The target is a chorismate mutase domain-containing protein from Frankiaceae.

Target sequence: MDNLVDRPDAAIPAPTAPGATLTGAGRAPLAGEPLTISNIPAGRQQIDDIDAQLRELLATRRDLSRQIQALRSAEGGPRIEHARENEIIAVWADELGPRGVEIAMAVLTLCRGAAGQP

Starting binder sequence: QSEEELRLARAAYWRFKLLLRRYRNGKMGREAFRKIAEESLPYARPALTEEEYRETLRIIEEARQ

Here is the predicted structure of the unmutated complex.
């Protein structure tokens, strides 16, 4: 299974993903790819794995968003970037429809945190 | 009005409607809602019918009082 080891281009890539512990054996499905299941418990396990990845990505996004907010504040920029938030929402609307807009709004609210919440 | 401008304006209007829902459900304060809604309206304007625009202005004015 080592053929999935990071193979950097000539450019310096971002740090290699950790995954050596579960590489290849427990790869979580990528969003948007068709999945097949043989039984309900196996399908539920795959959903649980996806949900864990979603929570991890949201935590990462929140951390990055707060770092961006700090940089923007230090530069004297606005607390809320309306145009940027509209761009994000438009992408989610295109890919996930009206429910995706609701999810994107919740994500934006979560990532601003209570201290930045209007 | 380009197609991209309208796409972004529709997103801005969706965002406004969700902000309004939060405000009406007590999850957002009146002054915070008023400020964000006023700042958001120009982004949404190209996607609004006259009726939607007048209703949005009415809602913002109510939040000022």

All structures and binding effects described here were predicted by computer, and none was measured.

The first design, R22F/M28I/Y43E, altered binder Arg22, which grazed the target's Thr109 and Gln117; Met28, which rested on its Pro118; and Tyr43, which lay against its His82 and Ala83. Predicted binding was greatly reduced, and no reliable bound structure emerged. Trading an aromatic contact for a negative charge at position 43 may have contributed, but the three effects could not be separated.

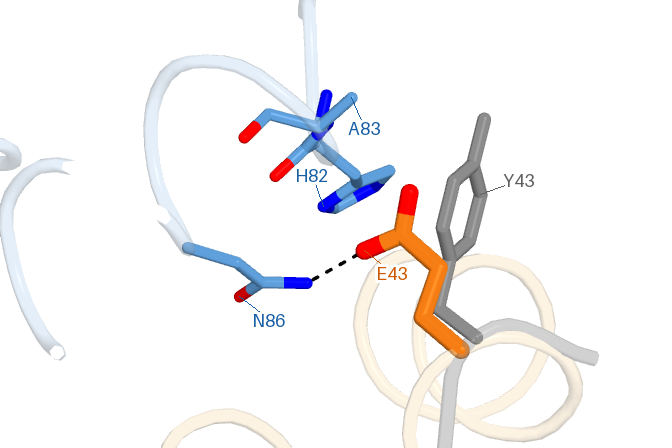
Y43E near target His82, Ala83 and Asn86, with the old side chain in gray, the new one in orange and target residues in blue. Here and below, any dashes link polar atoms that lie close in one sampled model; the discussion ignores those that don't recur across predictions.

L18W/M28I/Y43E repeated two of those mutations and enlarged Leu18, on the binder's first helix, which touched target Val101, Glu102 and Met105. Predicted affinity decreased. Trp18 kept only the Met105 contact, Ile28 stayed on Pro118, and Glu43 exchanged the tyrosine's packing for a hydrogen bond to target Asn86. Binder Arg15 and Leu19 also lost some packing, suggesting a looser fit overall.

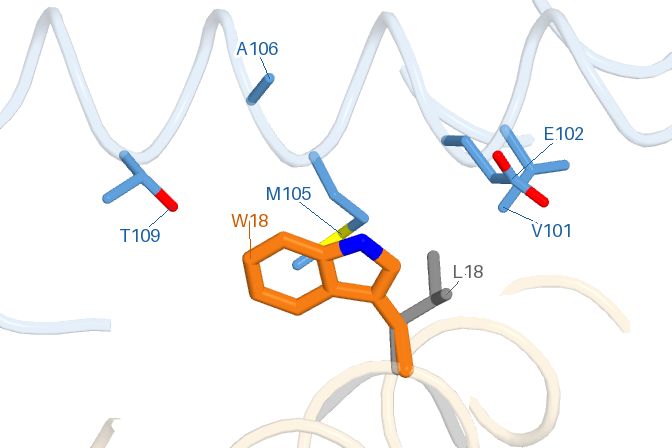
L18W beside target Val101, Glu102, Met105 and Thr109.

In R7Y/A11Y, tyrosines replaced two first-helix residues: Arg7, which touched target Ala90 and formed a salt bridge with Asp94, and Ala11, which sat against target Ile89 and Ala90. Predicted affinity fell sharply, and the binder could not be placed with confidence. Tyrosine cannot form a salt bridge, and it was probably too large for the alanine's space.

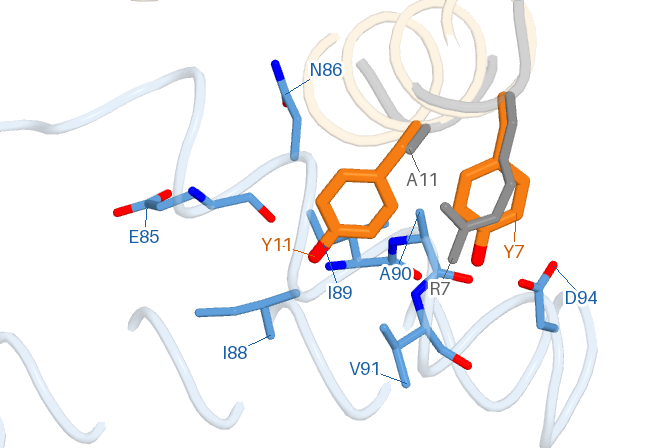
R7Y/A11Y laid onto the parent pose, near target Ile89, Ala90 and Asp94.

Binder Leu8 leaned on target Glu87, while Ala32, on the binder's second helix, just brushed target Pro118. Changing both with L8D/A32Y strongly reduced predicted binding. There was no dependable complex to inspect, although aspartate beside a glutamate could plausibly cause repulsion.

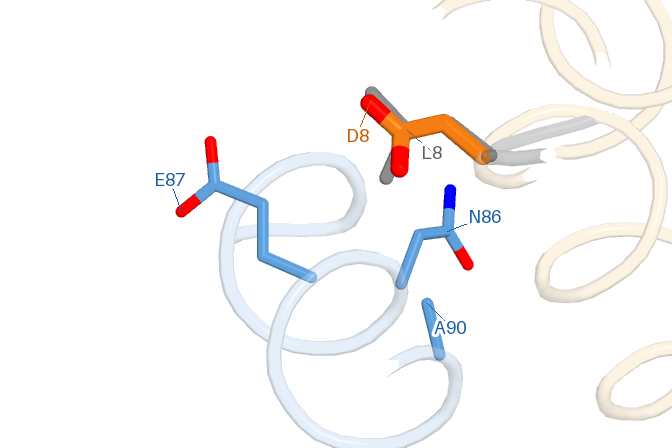
L8D laid onto the parent pose, near target Asn86, Glu87 and Ala90.

L18W/L19Y put aromatic rings in place of neighboring binder leucines. Both had touched target Met105, with Leu18 also reaching Val101 and Glu102. Predicted binding was greatly improved, and this design replaced the starting binder as the parent sequence. In a shifted pose, both rings lay on Met105, Trp18 reached target Thr109, and Tyr19 hydrogen-bonded to target Arg112. Binder Ala11 and Arg15 also gained contacts with target Asn86.

Tyrosine likely suited this spot because its ring could cover methionine while its hydroxyl met a polar partner. L18W had also appeared in a poorer design, so the gain may have depended on Tyr19 or on the pair.

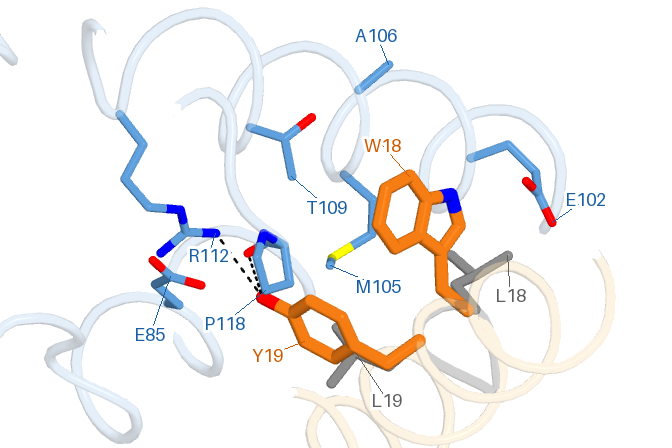
L18W/L19Y beside target Met105, Thr109 and Arg112.

Next, L8I/A12L/Y43F changed binder Leu8, on target Glu87; Ala12, in faint contact with target Asn86; and Tyr43, on target His82 and Ala83. The result was a large decrease in predicted affinity, with no trustworthy pose. Two of the mutations were chemically mild, which made the added bulk at position 12 a reasonable suspect.

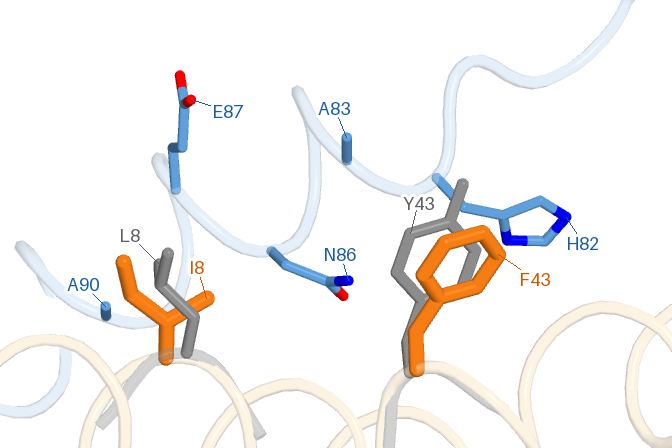
L8I and Y43F laid onto the parent pose, near target His82, Ala83 and Glu87.

L8Y/A12L enlarged the same two first-helix residues, which faced target Glu87 and Asn86. Predicted binding was again much reduced, and the binder's placement was uncertain. Larger side chains here may have held the binder and target helices apart.

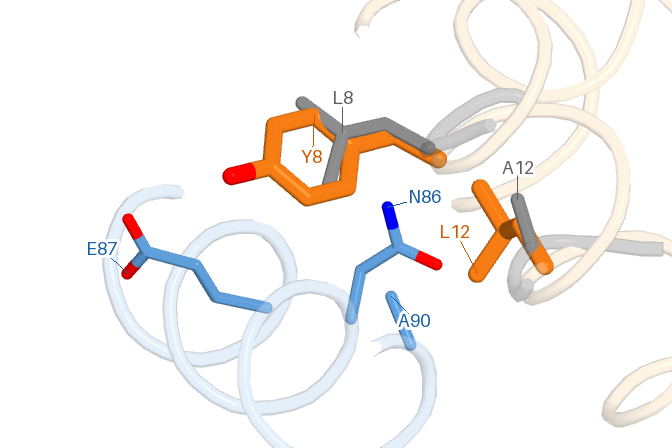
L8Y/A12L beside target Asn86, Glu87 and Ala90.

R15K/M28I changed the binder's loop contact with target Pro118 along with its well-connected Arg15. That arginine hydrogen-bonded to target His82 and Asn86, paired with Glu85, and lay along Ile89 and Met105. Predicted binding was essentially unchanged, so the parent sequence was kept. Lys15 preserved the hydrogen bonds, the salt bridge and the hydrophobic contacts, while Ile28 still met Pro118. A long, positively charged side chain appeared sufficient at position 15.

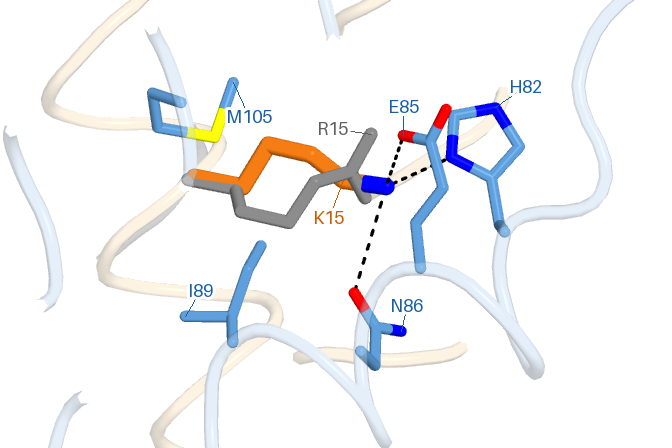
R15K near target His82, Glu85 and Asn86, with the parent binder laid onto the new pose.

A11R/A32E/E39R introduced new charges at three binder sites. Ala11 had nestled against target Asn86, Ile89 and Ala90, Ala32 had skimmed target Pro118, and Glu39 had hydrogen-bonded to target His82. Predicted affinity dropped steeply, leaving no reliable complex. Crowding at position 11 was one likely cause, and disruption around His82 was another.

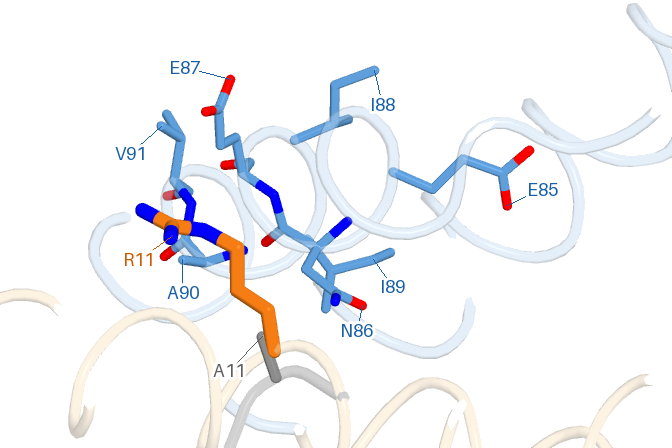
A11R laid onto the parent pose, near target Asn86, Ile89 and Ala90.

With L8M/Y19S, the binder changed the leucine on target Glu87 and the tyrosine linking target Met105 and Arg112. Predicted binding was heavily reduced, and no clear pose was found. Serine retains a hydroxyl but probably lacked the reach and surface of tyrosine, though Met8 may also have mattered.

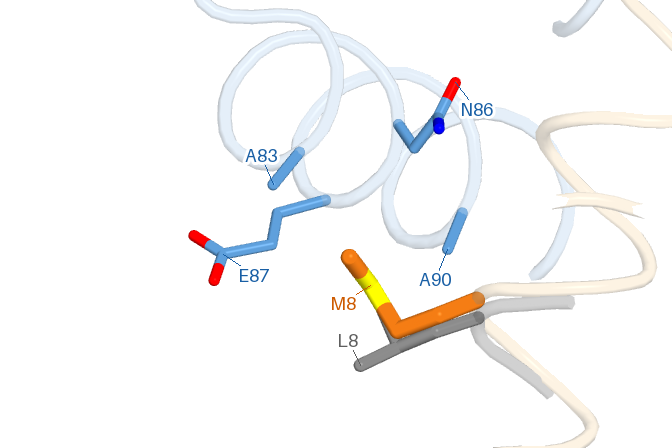
L8M beside target Asn86, Glu87 and Ala90.

L8H/A11Y/Y43Q replaced the binder residues resting on target Glu87, on Asn86, Ile89 and Ala90, and on His82 and Ala83, respectively. A large loss of predicted affinity followed, without a credible bound structure. This was again consistent with limited room at position 11.

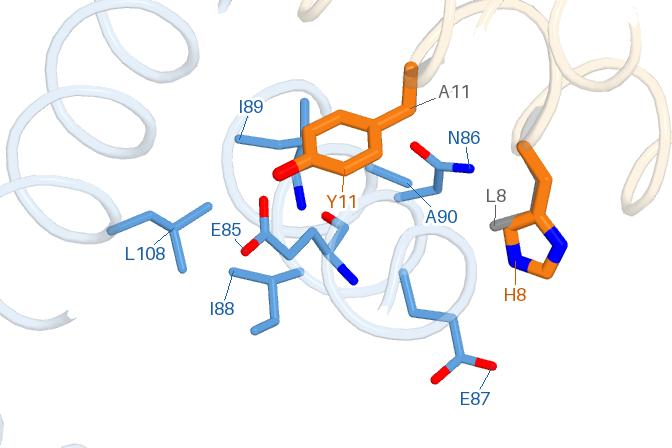
A11Y and L8H laid onto the parent pose, near target Glu87, Ile89 and Ala90.

S40L/P46R/T56N involved binder residues with little interface contact. Ser40, on the second helix, only grazed target His82, while Pro46 on that helix and Thr56 on the third had no lasting target partner. Predicted affinity increased, and all three mutations joined the parent sequence. Leu40 now pressed against His82, as did binder Ile36, although Trp18 lost its contact with target Thr109.

Better cover of the histidine ring was a plausible explanation. Arg46 and Asn56 made no steady target contact, but removing a proline could have stabilized the helix, so the credit could not go to Leu40 alone.

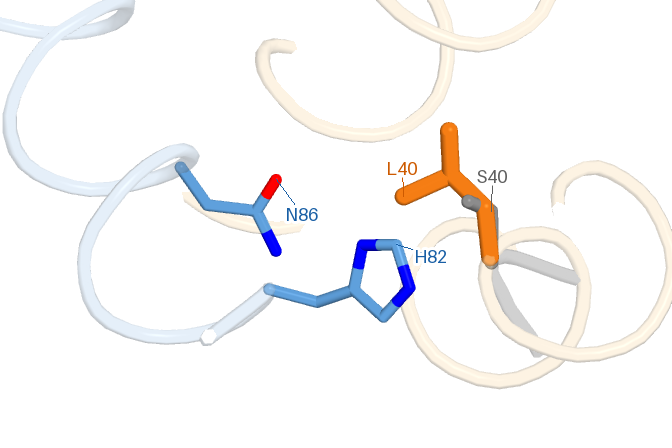
S40L beside target His82 and Asn86.

In L8P/I36L, the mutated residues were Leu8, on target Glu87, and Ile36, on target Ile80 and His82. Predicted binding was reduced. The pose shifted, leaving Pro8 only skimming target Asn86 and Leu36 scarcely reaching the isoleucine's partners. New contacts with target Val5 and Ile12 apparently did not compensate. Proline may have disturbed the first helix, and leucine's different branching may have fitted less well.

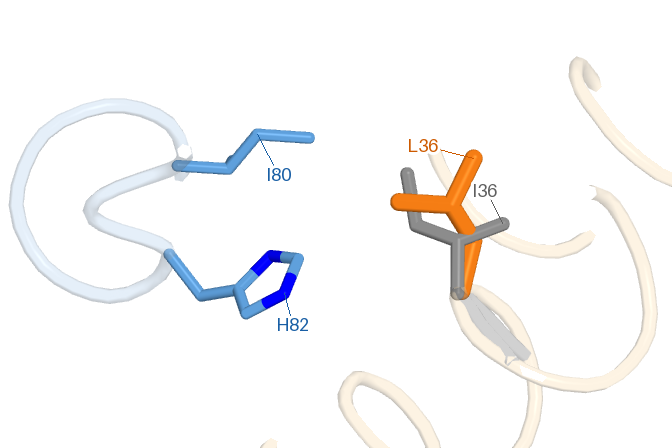
I36L near target Ile80 and His82, with the parent binder laid onto the new pose.

R15F/Y19L/I36N changed binder Arg15, with its polar bonds to target His82, Glu85 and Asn86; Tyr19, on target Met105 and Arg112; and Ile36, on target Ile80 and His82. Predicted affinity decreased sharply, and the pose was unresolved. Phenylalanine and leucine cannot make those polar bonds, and asparagine was probably a poor partner for Ile80.

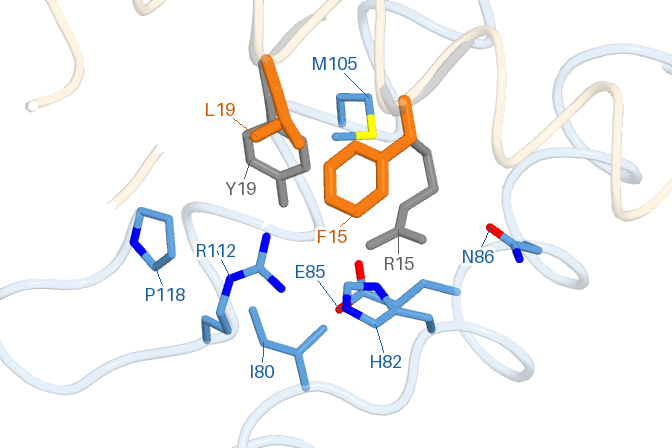
R15F and Y19L laid onto the parent pose, near target Glu85, Met105 and Arg112.

L8K/R21Q/E39T altered binder Leu8, on target Glu87; Arg21, salt-bridged to target Glu102; and Glu39, hydrogen-bonded to target His82. Predicted binding was greatly reduced. Lys8 still touched Glu87, but Gln21 had no steady partner and Thr39 met His82 without a hydrogen bond. Binder Trp18 also lost a hydrogen bond to Glu102, and binder Arg7 and Leu40 lost packing. The missing polar links likely accounted for part of the decline.

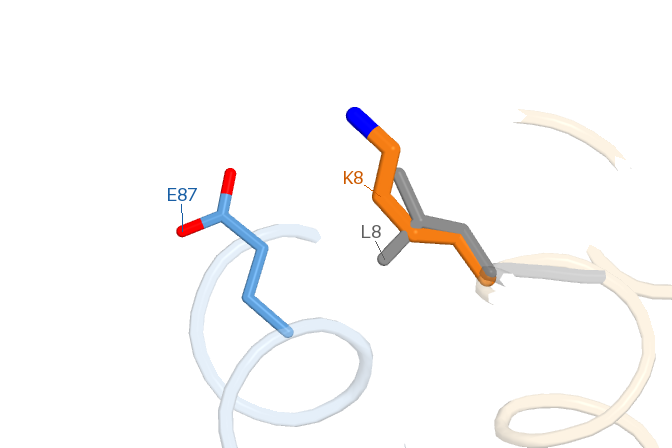
L8K near target Glu87, with the parent binder laid onto the new pose.

A12M/R22L/Y43F made three binder sites more hydrophobic. Ala12 had lightly touched target Asn86, Arg22 had no consistent partner, and Tyr43 had covered target His82 and Ala83. Predicted affinity was far lower, with no convincing pose. As in the A12L designs, position 12 may have been overcrowded, although losing the Tyr43 hydroxyl could not be ruled out as a cause.

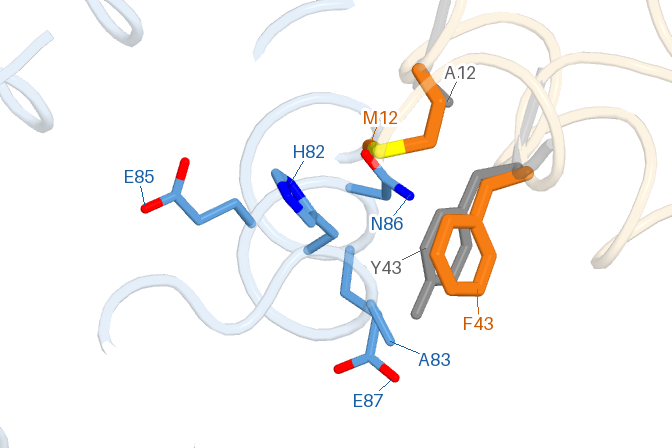
Y43F and A12M laid onto the parent pose, near target His82, Ala83 and Asn86.

Y13E/R15Q changed binder Tyr13, which had no regular target contact, and Arg15, which bonded to target His82, Glu85 and Asn86 but sat near the like-charged Arg112. Predicted binding was strongly reduced. Glu13 remained off the interface. Gln15 kept the Asn86 hydrogen bond and contacts with target Ile89 and Met105, but lost His82 and the Glu85 salt bridge. Given that lysine had been tolerated, this pointed to a need for positive charge, though Glu13 could have contributed indirectly.

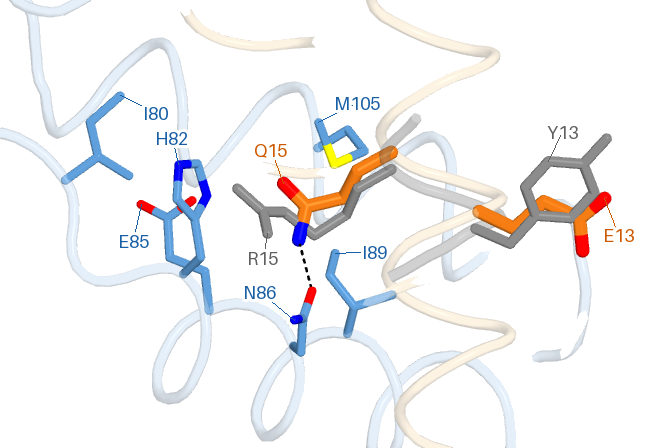
R15Q and Y13E with target His82, Glu85, Asn86, Ile89 and Met105.

The best design overall carried L18W/L19Y/S40L/P46R/T56N. Its modelled interface was confident, and its predicted binding was greatly improved over the starting binder.

Final sequence: QSEEELRLARAAYWRFKWYLRRYRNGKMGREAFRKIAEELLPYARRALTEEEYRENLRIIEEARQ

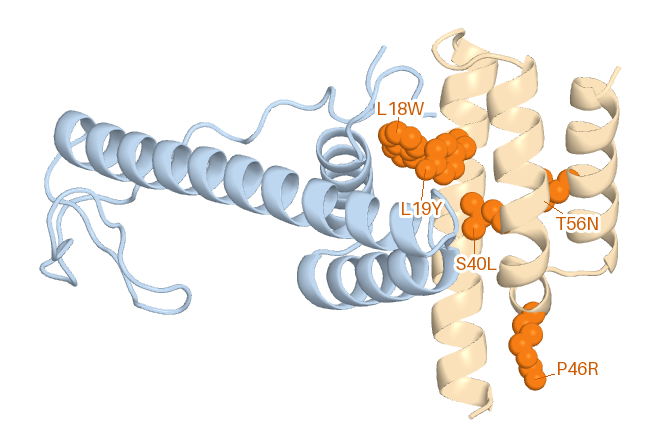
The final complex, with the target in pale blue, the binder in pale orange and side chains that differ from the start as orange spheres.

For this target, the predictions favored a long, positive side chain at binder position 15, either arginine or lysine, to reach target Glu85 while lying along Ile89 and Met105. They also favored the aromatic pair Trp18 and Tyr19, covering target Met105 and hydrogen-bonding to Glu102 and Arg112. Binder Trp14 added packing on target Ala93 and Val101, and binder Arg7 and Arg21 flanked this region with salt bridges to target Asp94 and Glu102. On the binder's second helix, the preferred arrangement surrounded target His82 with hydrophobic Ile36 and Leu40, aromatic Tyr43 and hydrogen-bonding Glu39. Either methionine or isoleucine at position 28 could rest on target Pro118.

The predictions argued against enlarging binder Ala11 or Ala12, neutralizing position 15, shrinking Tyr19 or removing the flanking salt bridges. Every design that replaced Leu8 or Tyr43 also fared worse. Because mutations always came in groups, these preferences remain inferences, but together they favored small residues where the helices meet closely, generous packing around Met105 and His82, and positive charges opposite the target's Glu85, Asp94 and Glu102.